Interviewer: This site on a TusA family sulfurtransferase from Gammaproteobacteria mixes exposed hydrophobic side chains with charged and polar ones. How can a nanobody cover the first kind without leaving the others short of partners?

The target sequence is MNTRVSVVLFCNFKVENMYLDARGLRCPMPLLKLKQALHGLAVNDILTVSTTDAVSQRDFVAFLGQTKHQLLLSEQRGDEFYFEIKKGV

The starting nanobody, numbered sequentially rather than by an antibody scheme, is EVKLVESGGGLVQPGGSLRLSCAASGFTVSSYYMGWYRQTPGKQRDLVADIYNEEYINYGDSVKGRFTISRDNTKNTVYLQMNSLKPEDTAVYYCAALSVGWDDDFYWGQGTQVTVSS

Designer: Each candidate tests that by altering the parent sequence, the best design so far. All structures and binding outcomes here come from computational prediction, not measurement.

Interviewer: I can only afford improvements. Does Y33I+D104Y+F106H qualify?

Designer: It doesn't; predicted binding falls sharply. In the parent, binder Y33 lies against target M29, L32 and K33, hydrogen bonding to the lysine, while binder D104 and F106 meet target H39. The candidate has no reliable placement, perhaps because both patches are disturbed at once.

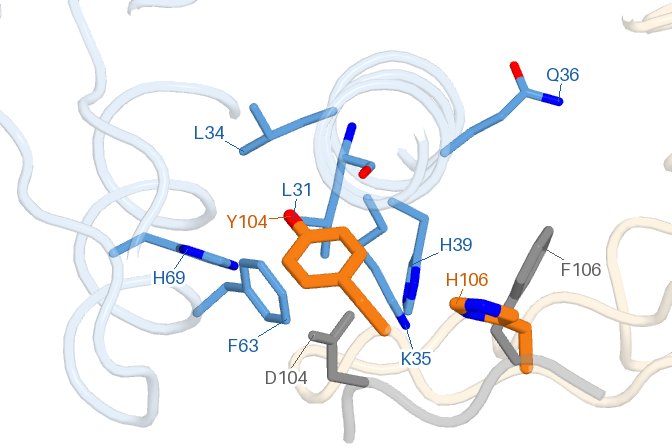
D104Y+F106H laid onto the parent's pose near target H39 and F63, with old side chains gray, new ones orange and target residues blue. Here and below, any dashes link polar atoms that lie close in one sampled model; the text counts only contacts that most of the models share.

Interviewer: Does binding go down with Y33W+N58S+L98I?

Designer: Yes, it is predicted to. Binder W33 trades target M29 and K33 for Q36, while positions 58 and 98 keep their partners. The pose shifts and binder D104 leaves target H39, suggesting that the larger ring may fit poorly.

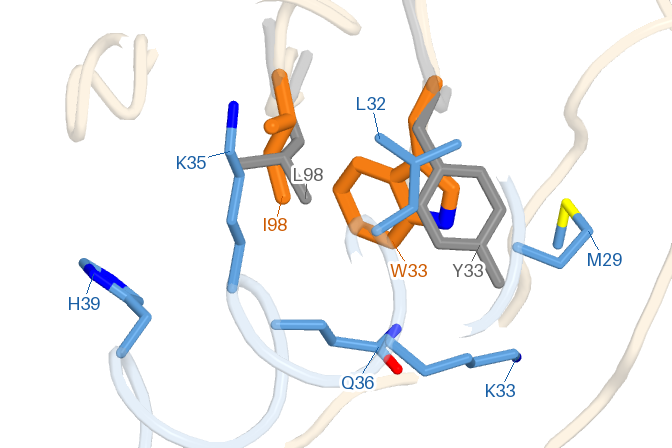
Y33W+L98I beside target L32, K33 and Q36.

Interviewer: Tell me whether Y33P+Y56F+L98Y affects binding.

Designer: It seems to: modelled binding weakens greatly, with no dependable pose. Proline cannot replace tyrosine's hydrogen bond, and a ring at binder 98 may crowd target K35 and Q36, where leucine rests.

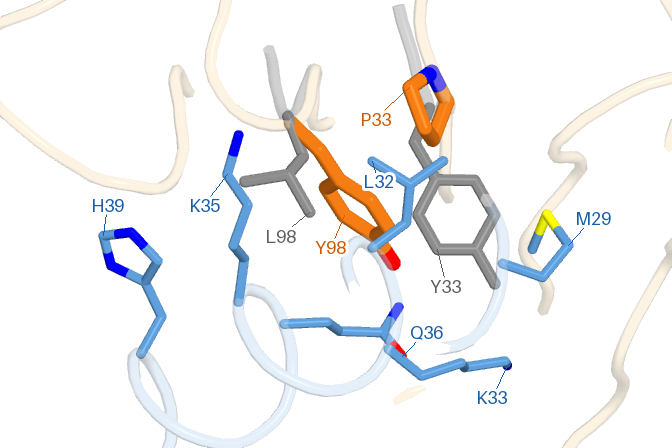
L98Y+Y33P laid onto the parent's pose near target K33, K35 and Q36.

Interviewer: Is Y56N+W102Y worth paying for?

Designer: It is; predicted binding rises, and this becomes the parent sequence. Binder Y102, in CDR3, keeps tryptophan's contacts with target L31, D59, A62 and F63 and adds a hydrogen bond to D59. Binder N56 keeps target M29 but loses L25. The new bond plausibly helps, though the substitutions arrive together and the pose shifts, costing binder D104 its hydrogen bonds to target H39.

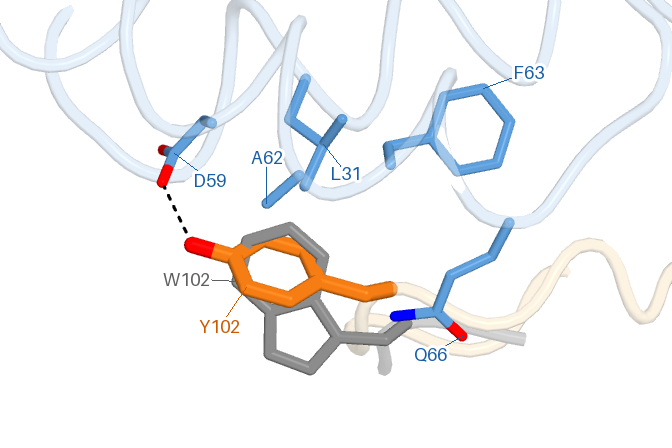
W102Y among target L31, D59, A62 and F63.

Interviewer: After Y33E+Y52I+Y102F, does binding drop?

Designer: Yes, steeply in the prediction. Binder E33 forms a salt bridge with target K33 but loses M29. Binder I52 loses target P28, and binder F102 lacks the hydroxyl for target D59. One new charge pair apparently cannot repay those losses.

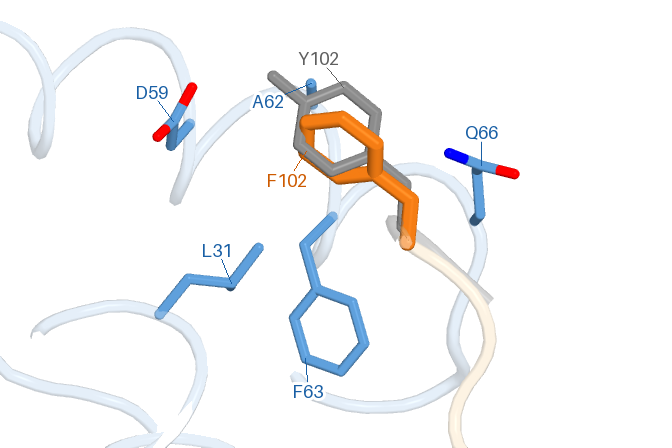
Y102F beside target D59 and F63.

Interviewer: Does Y52L+F106L make a difference?

Designer: It seems to: computed binding improves, so both substitutions carry forward. Binder L52 still covers target P28, M29 and L32, and binder L106 still meets target H39, to which binder D104 regains a hydrogen bond. Leucines may fit these surfaces more comfortably than rings.

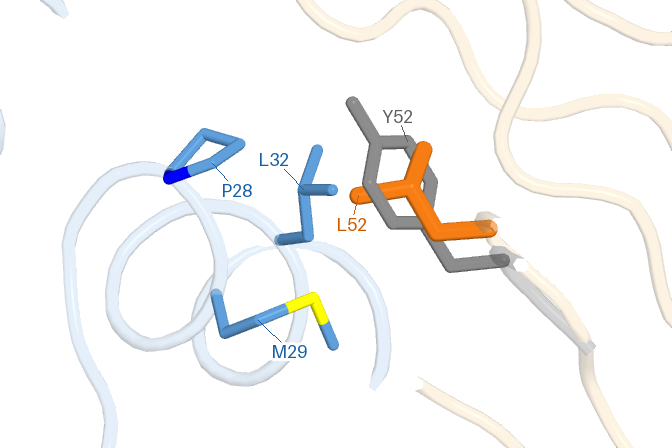
Y52L against target P28, M29 and L32.

Interviewer: Does D50E+V100A earn a place in my budget?

Designer: It doesn't; predicted binding is about flat, and the parent stays. The longer acid at binder 50 preserves the salt bridge to target K33 and the hydrogen bond to Q36. Alanine at binder 100 only grazes target L32, though some packing appears elsewhere.

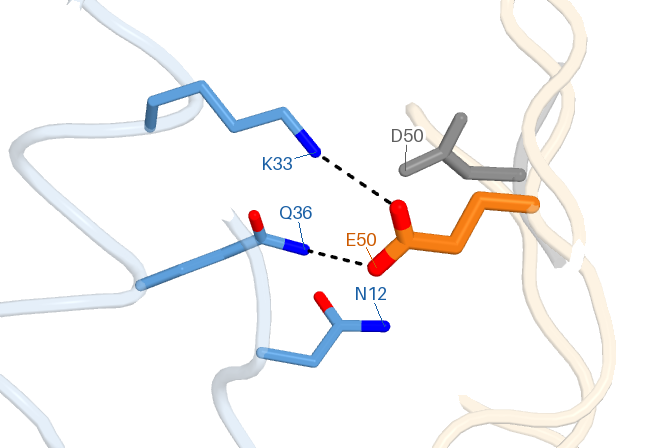
D50E near target N12, K33 and Q36.

Interviewer: Is binding lower with Y33Q+Y102H?

Designer: Yes, it is expected to be much lower. Binder H102 still hydrogen bonds to target D59 but loses L31 and F63, so that bond alone seems insufficient. Binder Q33 gives up target M29 and K33, and binder D50 loses its salt bridge.

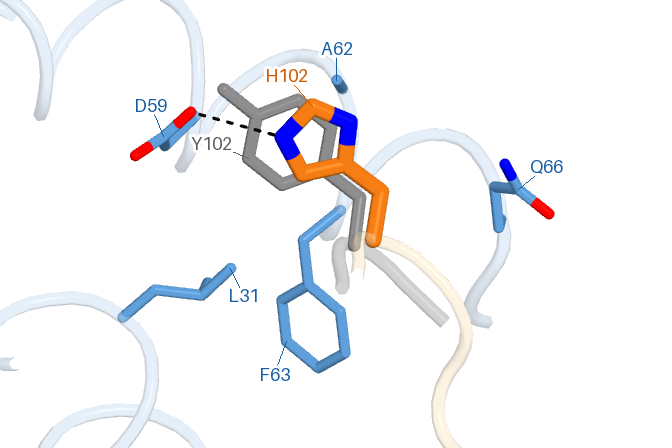
Y102H near target D59 and A62, with the old binder laid onto the new pose.

Interviewer: Tell me whether Y102S+D104V changes binding.

Designer: It seems to: predicted binding is far weaker, and no trustworthy pose emerges. Serine is probably too short to replace the ring, and valine's side chain cannot hydrogen bond to target H39.

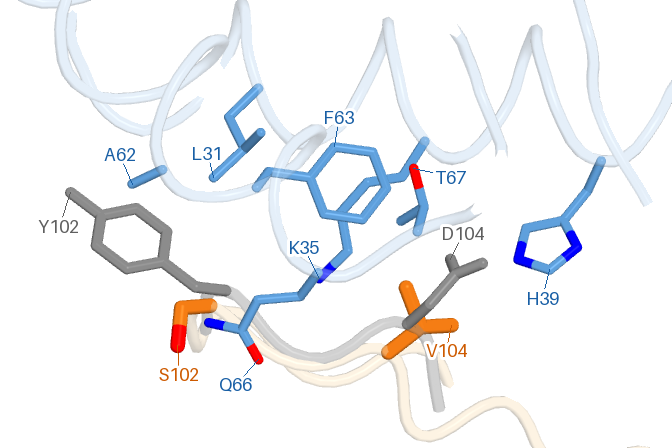
Y102S+D104V laid onto the parent's pose near target L31, H39 and F63.

Interviewer: Would V29I+Y33L+Y102I count as an improvement?

Designer: It wouldn't; modelled binding goes down. Binder I102 exchanges target L31, D59 and F63 for Q66, while binder L33 loses target M29 and K33. Branched side chains seem to lack tyrosine's reach. Binder position 29 makes no consistent contact either way.

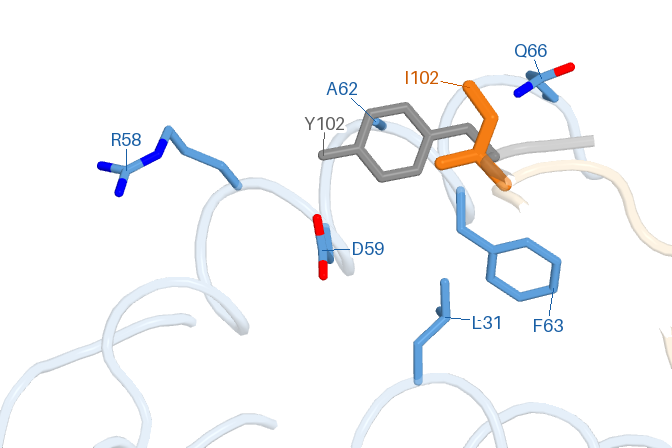
Y102I beside target A62 and Q66.

Interviewer: Does binding fall after D50Y+Y102W?

Designer: Yes, the predicted fall is large, with no credible pose. Tryptophan at binder 102 is accommodated in the starting design, so I suspect the loss of the acid facing target K33, though this pair cannot prove it.

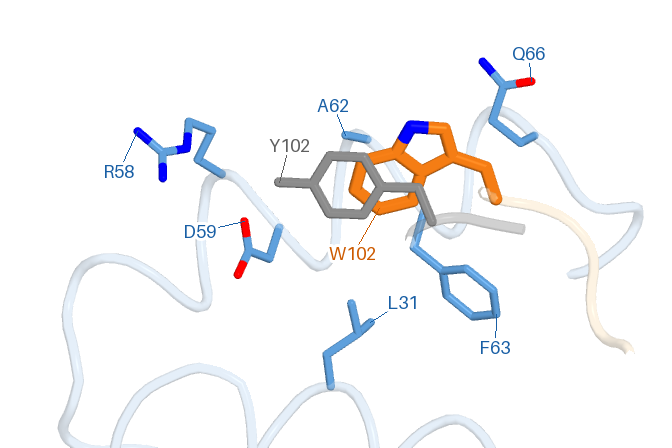
Y102W near target L31, D59 and F63.

Interviewer: Does Y33L+Y102E have any effect?

Designer: It seems to: computed binding weakens greatly. Binder L33 retains only target L32, and binder E102 merely brushes target K35, F63 and Q66. A carboxylate probably suits neither that hydrophobic patch nor the target's nearby D59.

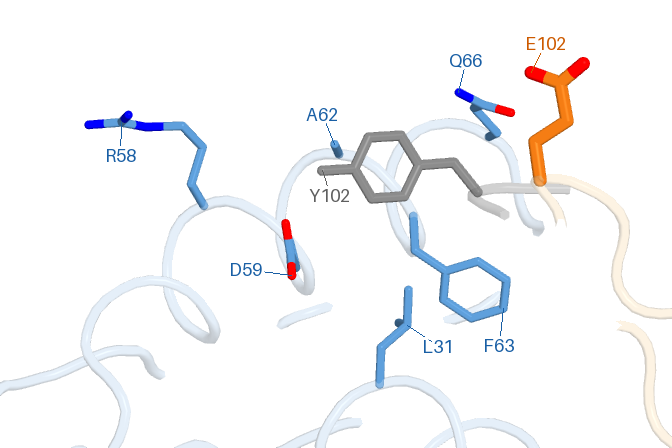
Y102E near target D59, F63 and Q66.

Interviewer: Should I spend anything on Y33L+D104W?

Designer: No; predicted binding drops sharply. Binder W104 spreads across target L38, H39, F63, H69 and K87, but binder L33 again loses target M29 and K33. The wider contact may not compensate for removing a tyrosine and an acid.

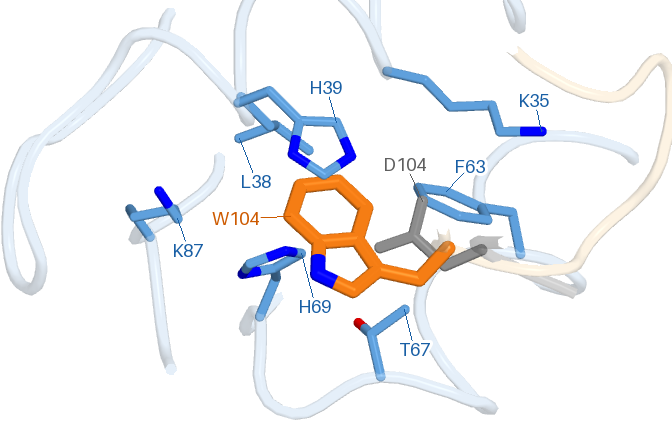
D104W among target L38, H39, F63 and H69.

Interviewer: With N56Y+D104N, does binding decline?

Designer: Yes, heavily in the model, and the contacts don't explain it well. Binder N104 keeps target H39 and F63, and binder Y56 adds target K33, although the pose shifts. The lost negative charge could matter, but so could the restored tyrosine.

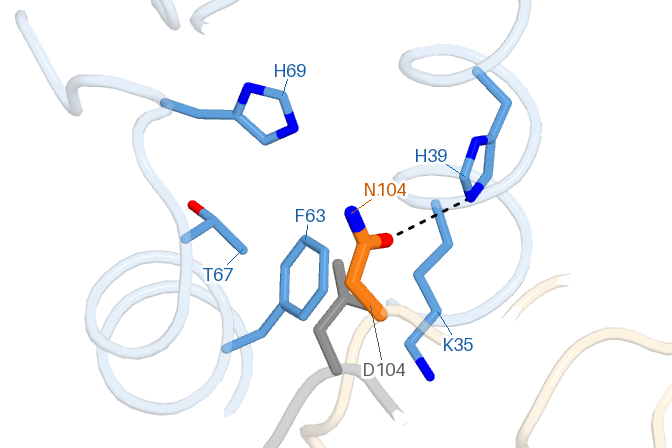
D104N near target K35, H39 and F63.

Interviewer: Tell me whether V29F+D50E+V100A affects binding.

Designer: It seems to: predicted binding improves, making this the parent sequence. Binder E50 keeps target K33 and Q36, while binder A100 and L98 rest on target L32. Since D50E+V100A alone is level on the same parent, V29F appears to make the difference. Binder F29 has no steady target contact, so its effect is presumably indirect, perhaps through the shape of CDR1.

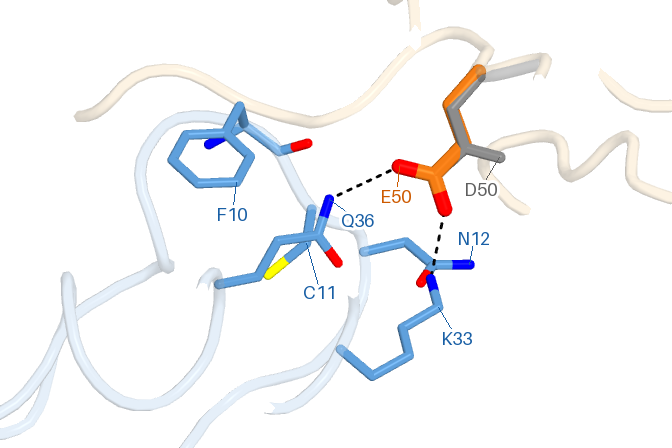
D50E near target K33 and Q36, with the old binder laid onto the new pose.

Interviewer: Does L52F+L98F+D104L justify the expense?

Designer: It doesn't; expected binding is far weaker, without a reliable pose. Rings may crowd the surfaces these leucines cover, around target M29 and K35, and binder 104 loses its polar side chain for target H39.

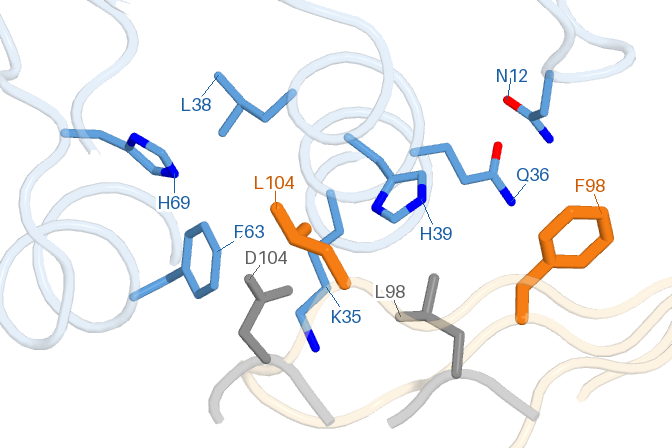
L98F+D104L near target K35, Q36 and H39.

Interviewer: Which design is best overall?

Designer: The one carrying V29F+D50E+Y52L+Y56N+V100A+W102Y+F106L, which has a confidently modelled interface and is predicted to bind far better than the start.

Its sequence is EVKLVESGGGLVQPGGSLRLSCAASGFTFSSYYMGWYRQTPGKQRDLVAEILNEENINYGDSVKGRFTISRDNTKNTVYLQMNSLKPEDTAVYYCAALSAGYDDDLYWGQGTQVTVSS

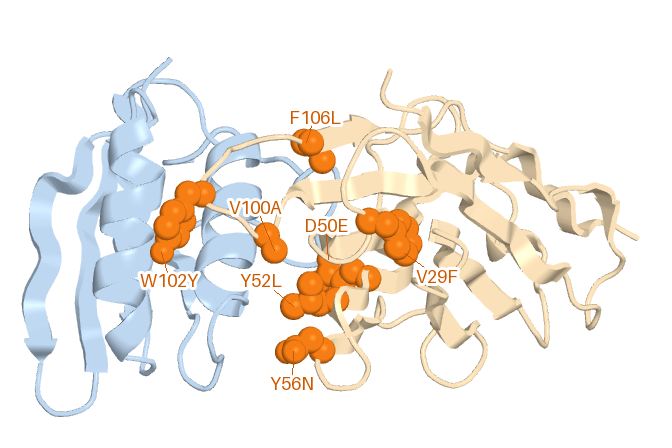
The whole final complex, with the target pale blue, the binder pale orange and side chains that differ from the start as orange spheres.

Interviewer: So what does this target want from a binder?

Designer: The predictions favor tyrosine at binder 102, with its ring against target L31 and A62 and its hydroxyl available to D59. They favor another tyrosine at binder 33, over target M29 and L32, and acids at binder 50, for target K33 and Q36, and binder 104, for target H39.

Around these, binder leucines 52, 98 and 106 supply packing, with smaller residues accepted at 56 and 100 and phenylalanine at 29 apparently helping indirectly. The CDR3 backbone hydrogen bonds to target K35, while framework Y37, L47 and W108 meet the target loop from F10 to N12.

The predictions argue against replacing binder Y33, Y102 or D104, removing the acid at 50, or putting a ring at 98. Each of those changes comes alongside others, so their individual costs remain inferences.